Mutating a minibinder against a Thoeris anti-defense 2-like protein

The target is a Thoeris anti-defense 2-like domain-containing protein, or possibly one domain of it, and the binder is a 63-residue minibinder. All structures and binding outcomes here are predictions, with no experimental measurements behind them.

Target sequence: MSKQFFIGLKMVIADAMTRGDYNEYRGWELPDNEIHLANEPGYLVEYVDTEDQNHPNHGGYISWSPATVFNDAYKSSGEMSFGMAIAAARAGFKISRSGWNGAGMFAYIVPANSYPAQTATIASSFADDMVPYKEYWALYTGDKEVATWAPSGSDSLANDWRIHES

Starting design: SLPGWTPFPLDSLREALRISRRLWANGIEHQLSPAPPVDGRPRFRVDVLERDAALVRRFIEER

This is the structural model for those sequences.
């Protein structure tokens, strides 16, 4: 049976915690061959997309990750790749870059839906006057207007994406 | 908050993502935002159009 290659992206809650502190939090003792690793930096990571609870203080499944592994896989707001920012936008968050010059600018996804025709040009193309739109990117501009948005190449490759708080 | 929009507080990322998935599946326009933390725990807010507020309240109360 052959294995397949997969790529994934998750949003998690995490709290900085050494390996030793995590084991203490779980009520576990480190195995004798791991006692020397008690001060290894890492994170308590809670996966929120599962019903499998394994600790009463957490609604999701918790585990511990070494800091190097965690920092390779997850970024906080302000350090996100565009792929991570898209995942946030698909949840309904507004996103922006630290490098954008316009104060208060943010992008967001408008979900697919049907709306009454907003222009005479399109009204004749739909018998019921309801225009079905696919989802699209919108940009709240620095001049407080909304435009459709197409990410630039530099936006797509940036790592300074953040969840916009307004 | 936005005029014509109703805010709903959400207590966790788990709830935020659960509600977001339901809203997307139903084509309901929404905006999700971080809210001030409580006892060091992240909090969230979802804003929806007033016409959708009754439905979204039901989704939130359905645990």
């Amino acid at each position: 049976m052959s294995k397949q290659f997969f790529i994934g992206l998750k949003m998690v809650i995490a709290d900085a915690m050494t390996r030793g502190d995590y084991n203490e939090y779980r009520g576990w003792e480190l195995p004798d061959n791991e006692i020397h690793l008690a001060n290894e930096p890492g994170y308590l990571v809670e996966y929120v997309d599962t019903e499998d609870q394994n600790h009463p203080n957490h609604g999701g499944y918790i585990s511990w990750s070494p800091a190097t592994v965690f920092n390779d896989a997850y970024k906080s707001s302000g350090e996100m790749s565009f792929g991570m920012a898209i995942a946030a936008a698909r949840a309904g968050f507004k996103i922006s870059r630290s490098g954008w010059n316009g104060a208060g600018m943010f992008a967001y996804i408008v979900p697919a839906n049907s709306y009454p025709a907003q222009t005479a040009t399109i009204a004749s193309s739909f018998a019921d006057d309801m225009v079905p739109y696919k989802e699209y990117w919108a940009l709240y501009t620095g001049d407080k207007e909304v435009a459709t948005w197409a990410p630039s190449g530099s936006d797509s490759l940036a790592n300074d994406w953040r969840i916009h708080e307004s | 908050s936005l005029p014509g929009w109703t805010p709903f507080p959400l207590d966790s990322l788990r709830e935020a993502l659960r509600i977001s998935r339901r809203l997307w599946a139903n084509g309901i326009e929404h905006q999700l935002s971080p809210a001030p933390p409580v006892d060091g725990r992240p909090r969230f807010r979802v804003d929806v159009l007033e016409r959708d507020a009754a439905l979204v309240r039901r989704f939130i109360e359905e645990r």

The starting design meets the target mainly through its first helix and second strand. On the helix, Leu13 rests against target Met11, Val12, Ile13 and Val48, and Arg14 forms a salt bridge with target Glu51. Ser20 and Trp24 hydrogen-bond to the backbone of target Ala91 and Arg90, respectively. On the strand, Gln31 lies against target Lys94, while Leu32 pairs its backbone with target Gly92. Binder Leu32, Pro34 and Phe44 gather around target Phe93.

Each candidate is made from, and compared with, the working design, meaning the best so far. Target residues are always identified as such; all others belong to the binder.

1. The candidate changes isoleucine 28 to phenylalanine, and predicted affinity is about the same. This loop isoleucine only grazes target Pro111, and the larger ring finds no lasting partner. Gly27 loses its hydrogen bond to target Asn113 and Trp24 leaves target Ile109, at no evident cost. The starting design stays.

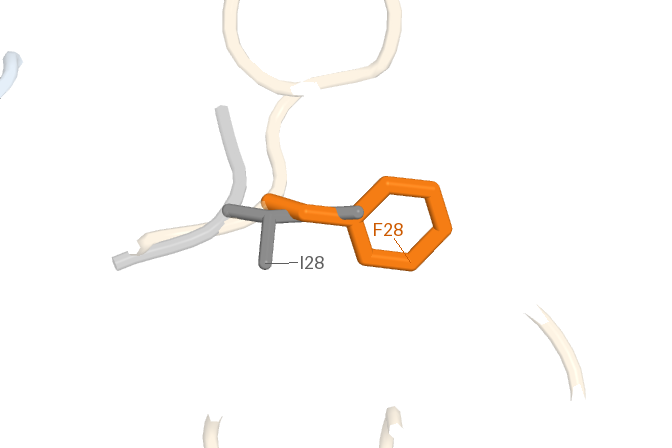
Isoleucine 28 to phenylalanine, with the old side chain gray and the new orange; target residues, blue in close-ups, are too distant to appear here. Only one of the repeated predictions is pictured each time, with dashes for its possible hydrogen bonds; the description keeps to bonds found in a majority of the models.

2. The variant with leucine 13 to alanine, glutamate 29 to glutamine and proline 42 to alanine is modelled as a weaker binder, and is dropped. Leu13 and Pro42 both cover target Ile13, and Glu29 touches target Pro111. The alanines plausibly strip away hydrophobic packing, but the variant cannot be placed reliably, so its contacts are unknown.

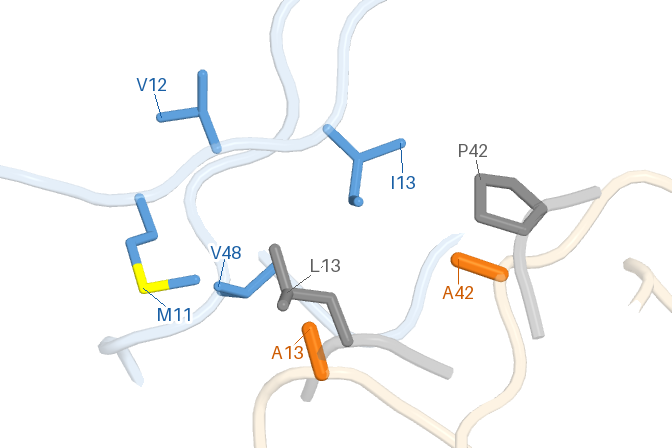
Leucine 13 to alanine and proline 42 to alanine, with target Met11, Val12, Ile13 and Val48.

3. After leucine 13 to methionine, arginine 14 to glutamate and phenylalanine 44 to glycine, computed binding moves sharply downward. No trustworthy arrangement emerges. Glutamate would face a like charge in target Glu51, and glycine would remove the ring that meets target Phe93, though no one mutation can be blamed. None is kept.

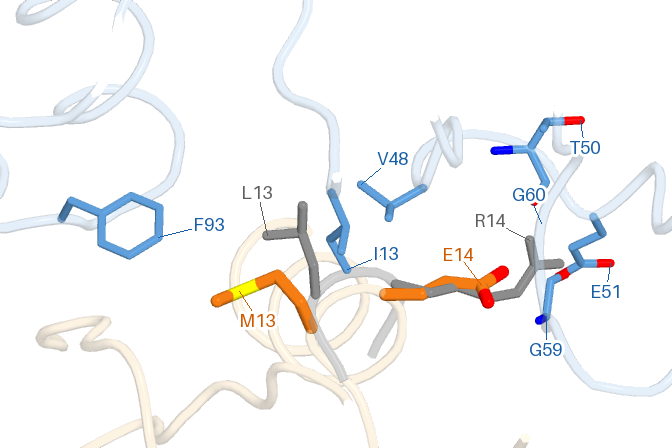
Arginine 14 to glutamate and leucine 13 to methionine, with target Ile13, Val48, Thr50, Glu51 and Phe93.

4. Introducing serine 20 to lysine is predicted to lower binding greatly. The small serine sits against target Ala91 and hydrogen-bonds to its backbone. A long, charged lysine probably has no room there, although the model settles on no dependable complex to confirm this. Serine stays.

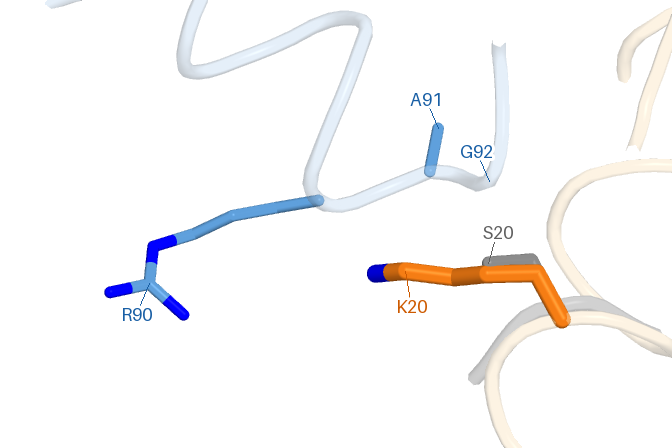
Serine 20 to lysine, with target Arg90, Ala91 and Gly92.

5. The binder with glutamine 31 to methionine is expected to bind far more avidly than the working design. Glutamine touches only target Lys94, whereas methionine also reaches target Phe106 and Tyr108. Its flexible, nonpolar side chain likely suits a patch made of aromatic rings and a lysine's hydrocarbon stem. Nearby, Glu29 gains a hydrogen bond to target Tyr108 and Ser33 gains one to target Lys94, while the helix gives up some contacts, including the Arg14 salt bridge. This becomes the working design.

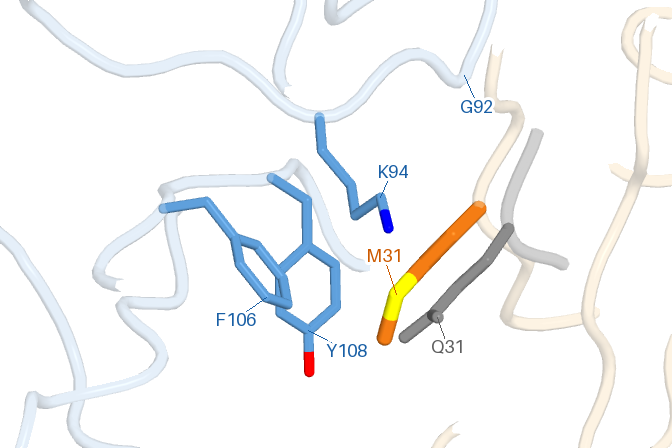
Glutamine 31 to methionine, with target Gly92, Lys94, Phe106 and Tyr108.

6. The mutation is arginine 45 to glutamine, and predicted affinity improves. On the third strand, arginine holds a positive charge near target Lys94. Neutral glutamine presumably relieves that repulsion, and it rests against target Ser166. Ser33 loses its bond to target Lys94, but Leu32 gains a backbone hydrogen bond to that residue, extending the strand pairing. Gln45 is carried forward.

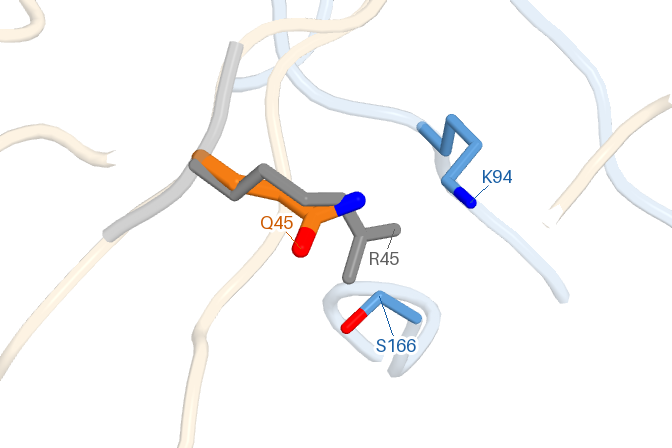
Arginine 45 to glutamine, with target Lys94 and Ser166.

7. The serine 33 to asparagine variant, modelled with the target, is seemingly a much weaker binder. This strand serine lies against target Ser166, while asparagine hydrogen-bonds to target Lys94 instead. Contacts shift elsewhere too, with gains at target Met11 and Ala91 and losses at target Phe93, Tyr108 and Tyr140. The new bond may come at the price of reseating the binder, and the mutation is discarded.

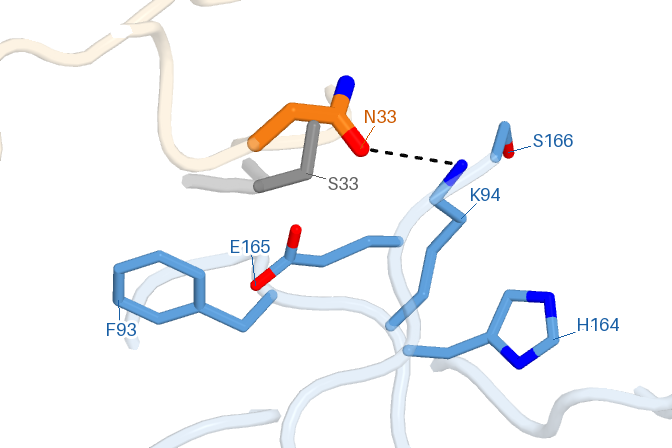
Serine 33 to asparagine, with target Phe93, Lys94, Glu165 and Ser166.

8. Per the model, binding after leucine 13 to arginine, glycine 27 to arginine and leucine 32 to methionine falls steeply. Leu13 occupies a hydrophobic patch, Gly27 bonds to target Asn113, and Leu32 anchors the strand. Burying a charge at position 13 is one likely problem, but the mutations come together and their placement is uncertain. All are dropped.

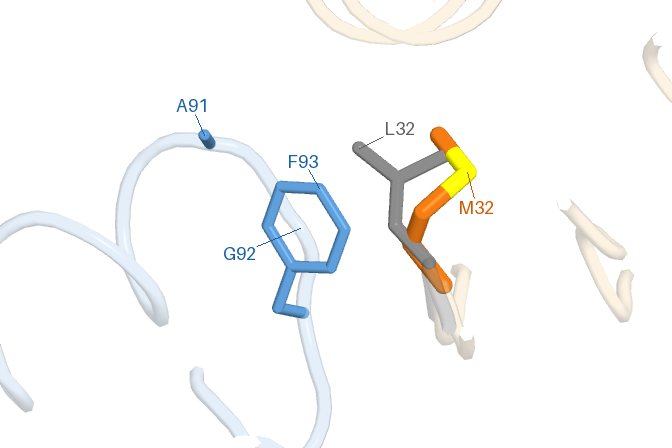
Leucine 32 to methionine, with target Ala91, Gly92 and Phe93.

9. Introducing proline 42 to leucine is predicted to leave binding essentially intact. Either loop residue leans on target Ile13, suggesting that this contact accepts more than one nonpolar shape. The working design keeps proline.

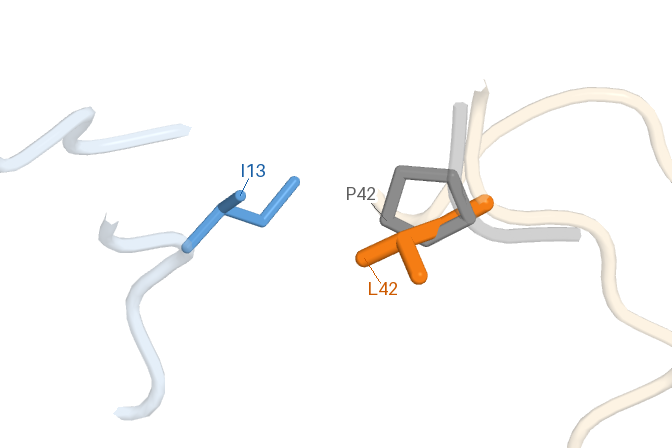
Proline 42 to leucine, with target Ile13.

10. With phenylalanine 44 to methionine, the binder is expected to bind far less avidly. Methionine still reaches target Phe93 from the third strand, but Pro42 loses touch with target Ile13. A rigid aromatic ring may fill this space and support its neighbours better than a flexible chain does. Phe44 stays.

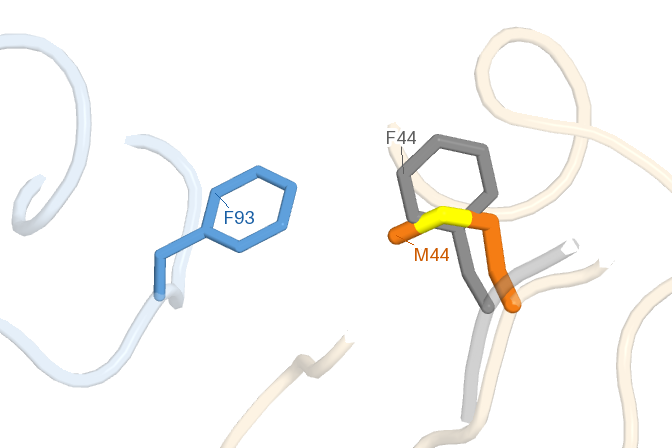
Phenylalanine 44 to methionine, with target Phe93.

11. This candidate combines arginine 14 to asparagine, leucine 32 to methionine and phenylalanine 44 to glutamine, and predicted affinity worsens. Asn14 touches target Val48 but lacks arginine's salt bridge to target Glu51, present again in the working design, and its hydrogen bonds to the target backbone. Met32 preserves leucine's contacts, and Gln44 puts a polar amide against target Phe93. The contacts do not explain why this set costs less than Met44 alone. It is not kept.

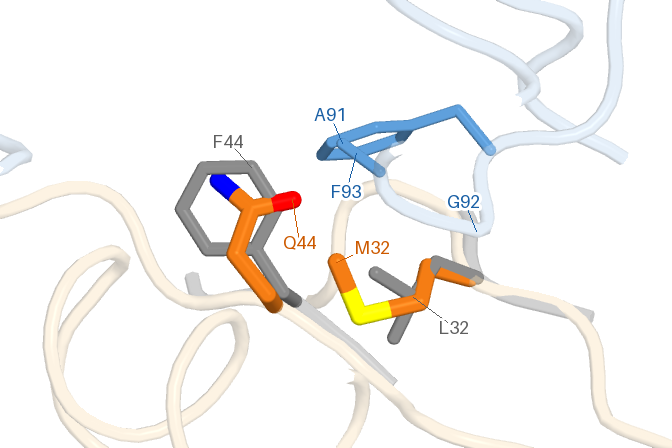
Leucine 32 to methionine and phenylalanine 44 to glutamine, with target Ala91, Gly92 and Phe93.

12. The variant with leucine 13 to methionine, leucine 32 to methionine and alanine 35 to leucine is modelled as a much weaker binder. Met13 misses target Val12 and Phe93, Met32 lacks the backbone bond to target Lys94, and loop position 35 has no stable partner either way. A poorer fit at the two leucine sites is plausible, though neither is tested alone. The working design stands.

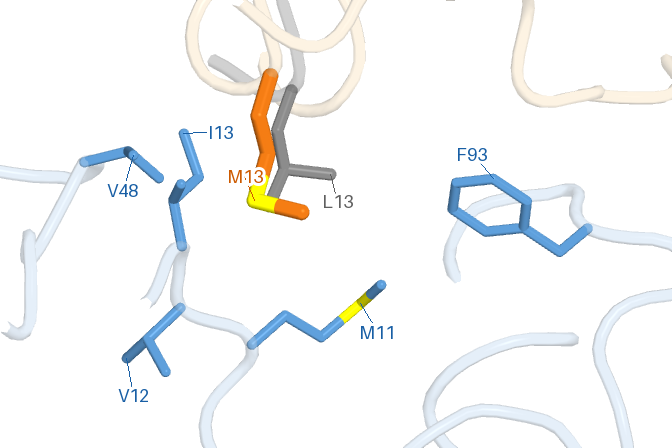
Leucine 13 to methionine, with target Met11, Val12, Ile13, Val48 and Phe93.

13. After leucine 2 to methionine, computed binding moves neither clearly up nor down. Near the binder's amino terminus, leucine touches target Tyr140, and methionine adds target Phe106. An extra contact from a potentially mobile chain end may be worth little. Leu2 remains.

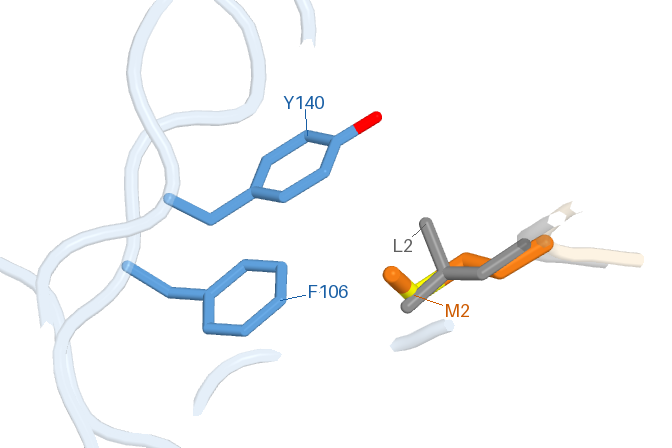
Leucine 2 to methionine, with target Phe106 and Tyr140.

14. Introducing tryptophan 24 to glutamine, proline 42 to methionine and glutamate 50 to aspartate is predicted to raise binding. In the working design, tryptophan lies against target Ile109 and Pro111; glutamine trades that packing for a hydrogen bond to the backbone of target Arg90. Met42 keeps the contact with target Ile13, position 50 on the second helix remains unengaged, and Leu13 leaves target Met11. A smaller polar residue may suit the target backbone here, but credit belongs to the set, which is carried forward whole.

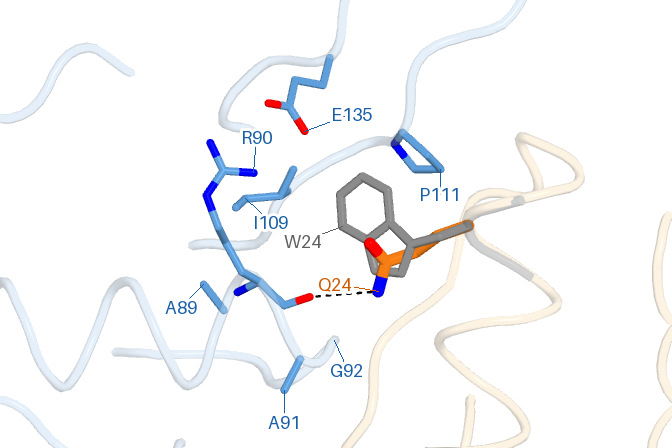
Tryptophan 24 to glutamine, with target Arg90, Ala91, Ile109 and Pro111.

15. The mutation is glutamate 61 to alanine, and predicted affinity is roughly maintained. Neither side chain engages the target from this end of the second helix, which probably explains the indifference. Glutamate stays.

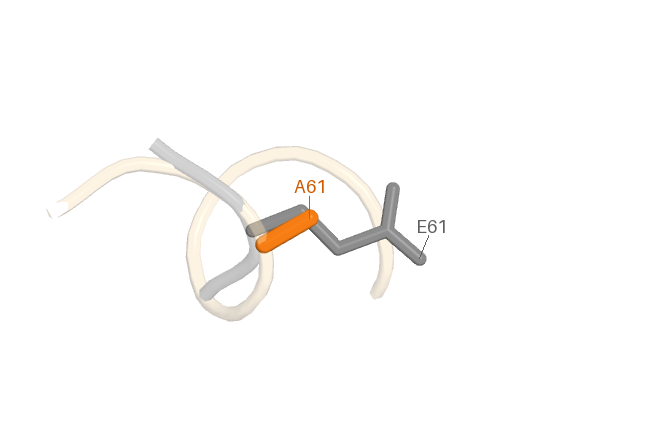
Glutamate 61 to alanine, with no target residue near enough to draw.

16. Modelled in complex, the variant with tryptophan 5 to phenylalanine, asparagine 26 to arginine and phenylalanine 59 to tyrosine seems no different as a binder. Position 5 loses a faint touch on target Tyr108, position 26 only brushes target Asn113 either way, and position 59 has no lasting contact. These sites appear peripheral, and the mutations are not adopted.

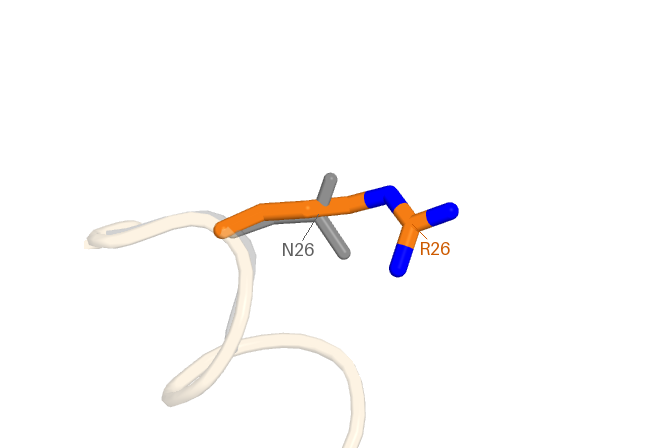
Asparagine 26 to arginine, with no target residue within drawing range.

17. Per the model, binding after leucine 49 to arginine stays about level. This third-strand leucine has no regular partner on the target, and arginine merely skims target Tyr108. Trp5 also settles against that ring, apparently to little effect. Leu49 is retained.

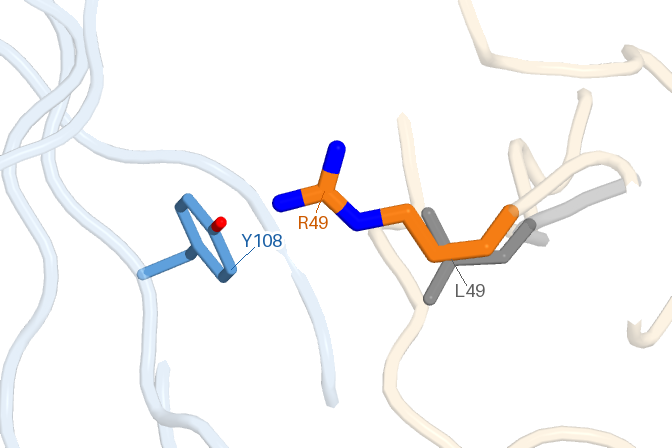
Leucine 49 to arginine, with target Tyr108.

18. Introducing leucine 2 to tryptophan, glycine 27 to asparagine and leucine 32 to aspartate is predicted to lower binding greatly. Trp2 adds contact with target Phe106, but Asn27 loses glycine's backbone hydrogen bond to target Asn113, and Ser20 loses its bond to target Ala91. Asp32 maintains the strand pairing yet sets a charge against target Phe93, where shedding water is probably costly. The causes cannot be separated, and the set is dropped.

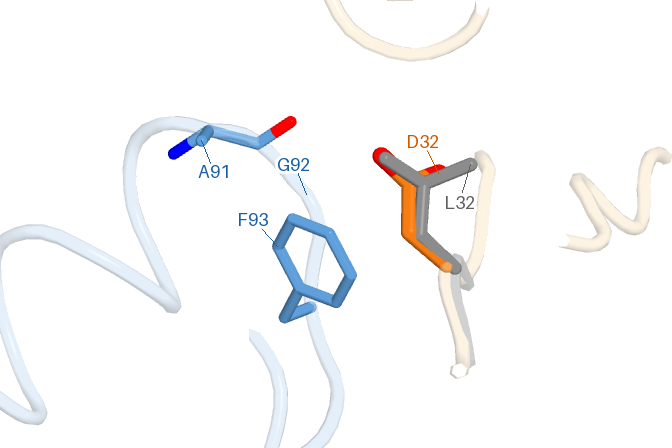
Leucine 32 to aspartate, with target Ala91, Gly92 and Phe93.

19. The binder with methionine 31 to aspartate is expected to bind far less avidly. Aspartate forms a salt bridge with target Lys94 but abandons target Phe106 and Tyr108, and Glu29 loses its hydrogen bond to that tyrosine. Taken with glutamine's showing here, this suggests that covering the aromatic patch matters more than pairing with the lysine's charge. Met31 stays.

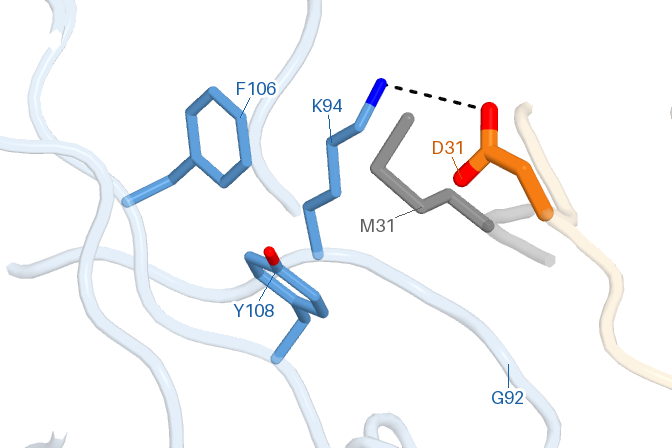
Methionine 31 to aspartate, with target Gly92, Lys94, Phe106 and Tyr108.

The best design overall is candidate 14, which carries Gln24, Met31, Met42, Gln45 and Asp50. It is predicted to bind far better than the starting design, and its interface is modelled with confidence.

Final design: SLPGWTPFPLDSLREALRISRRLQANGIEHMLSPAPPVDGRMRFQVDVLDRDAALVRRFIEER

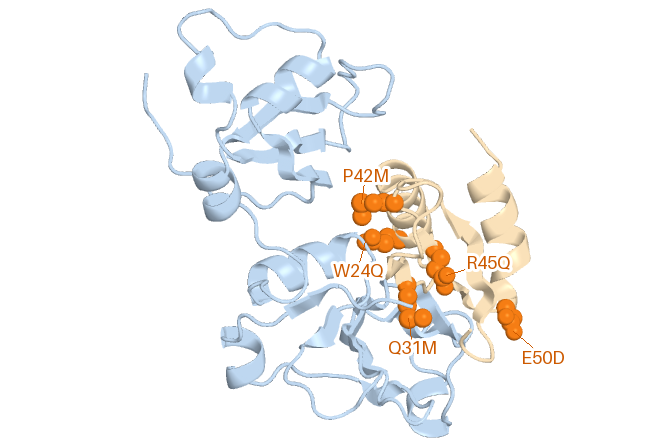
The final complex, with the target pale blue, the binder pale orange and side chains that differ from the start as orange spheres.

Against this target, the predictions favor a binder strand that pairs with the backbone of target Gly92 and Lys94 and brings nonpolar side chains with it. Methionine at position 31 covers target Phe106 and Tyr108, helped by Glu29 bonding to the tyrosine. Leucines at 13 and 32 and an aromatic ring at 44 surround target Phe93, while a nonpolar residue at 42 meets target Ile13. Around this core, the favored design has small serines at 20 and 33, neutral glutamine at 45, Arg14 and Arg21 paired with target Glu51 and Asp49, and hydrogen bonds from Gln24 and the Gly27 backbone.

The predictions argue against lysine at 20, aspartate at 31, asparagine at 33, loss of the ring at 44 and a positive charge at 45 beside target Lys94. Less directly, since the evidence comes from combined mutations, they discourage replacing Leu13, Arg14, Gly27 or Leu32. Mutations at the fringe make little predicted difference, and a new salt bridge or hydrogen bond is no assurance of gain when it displaces packing in the core.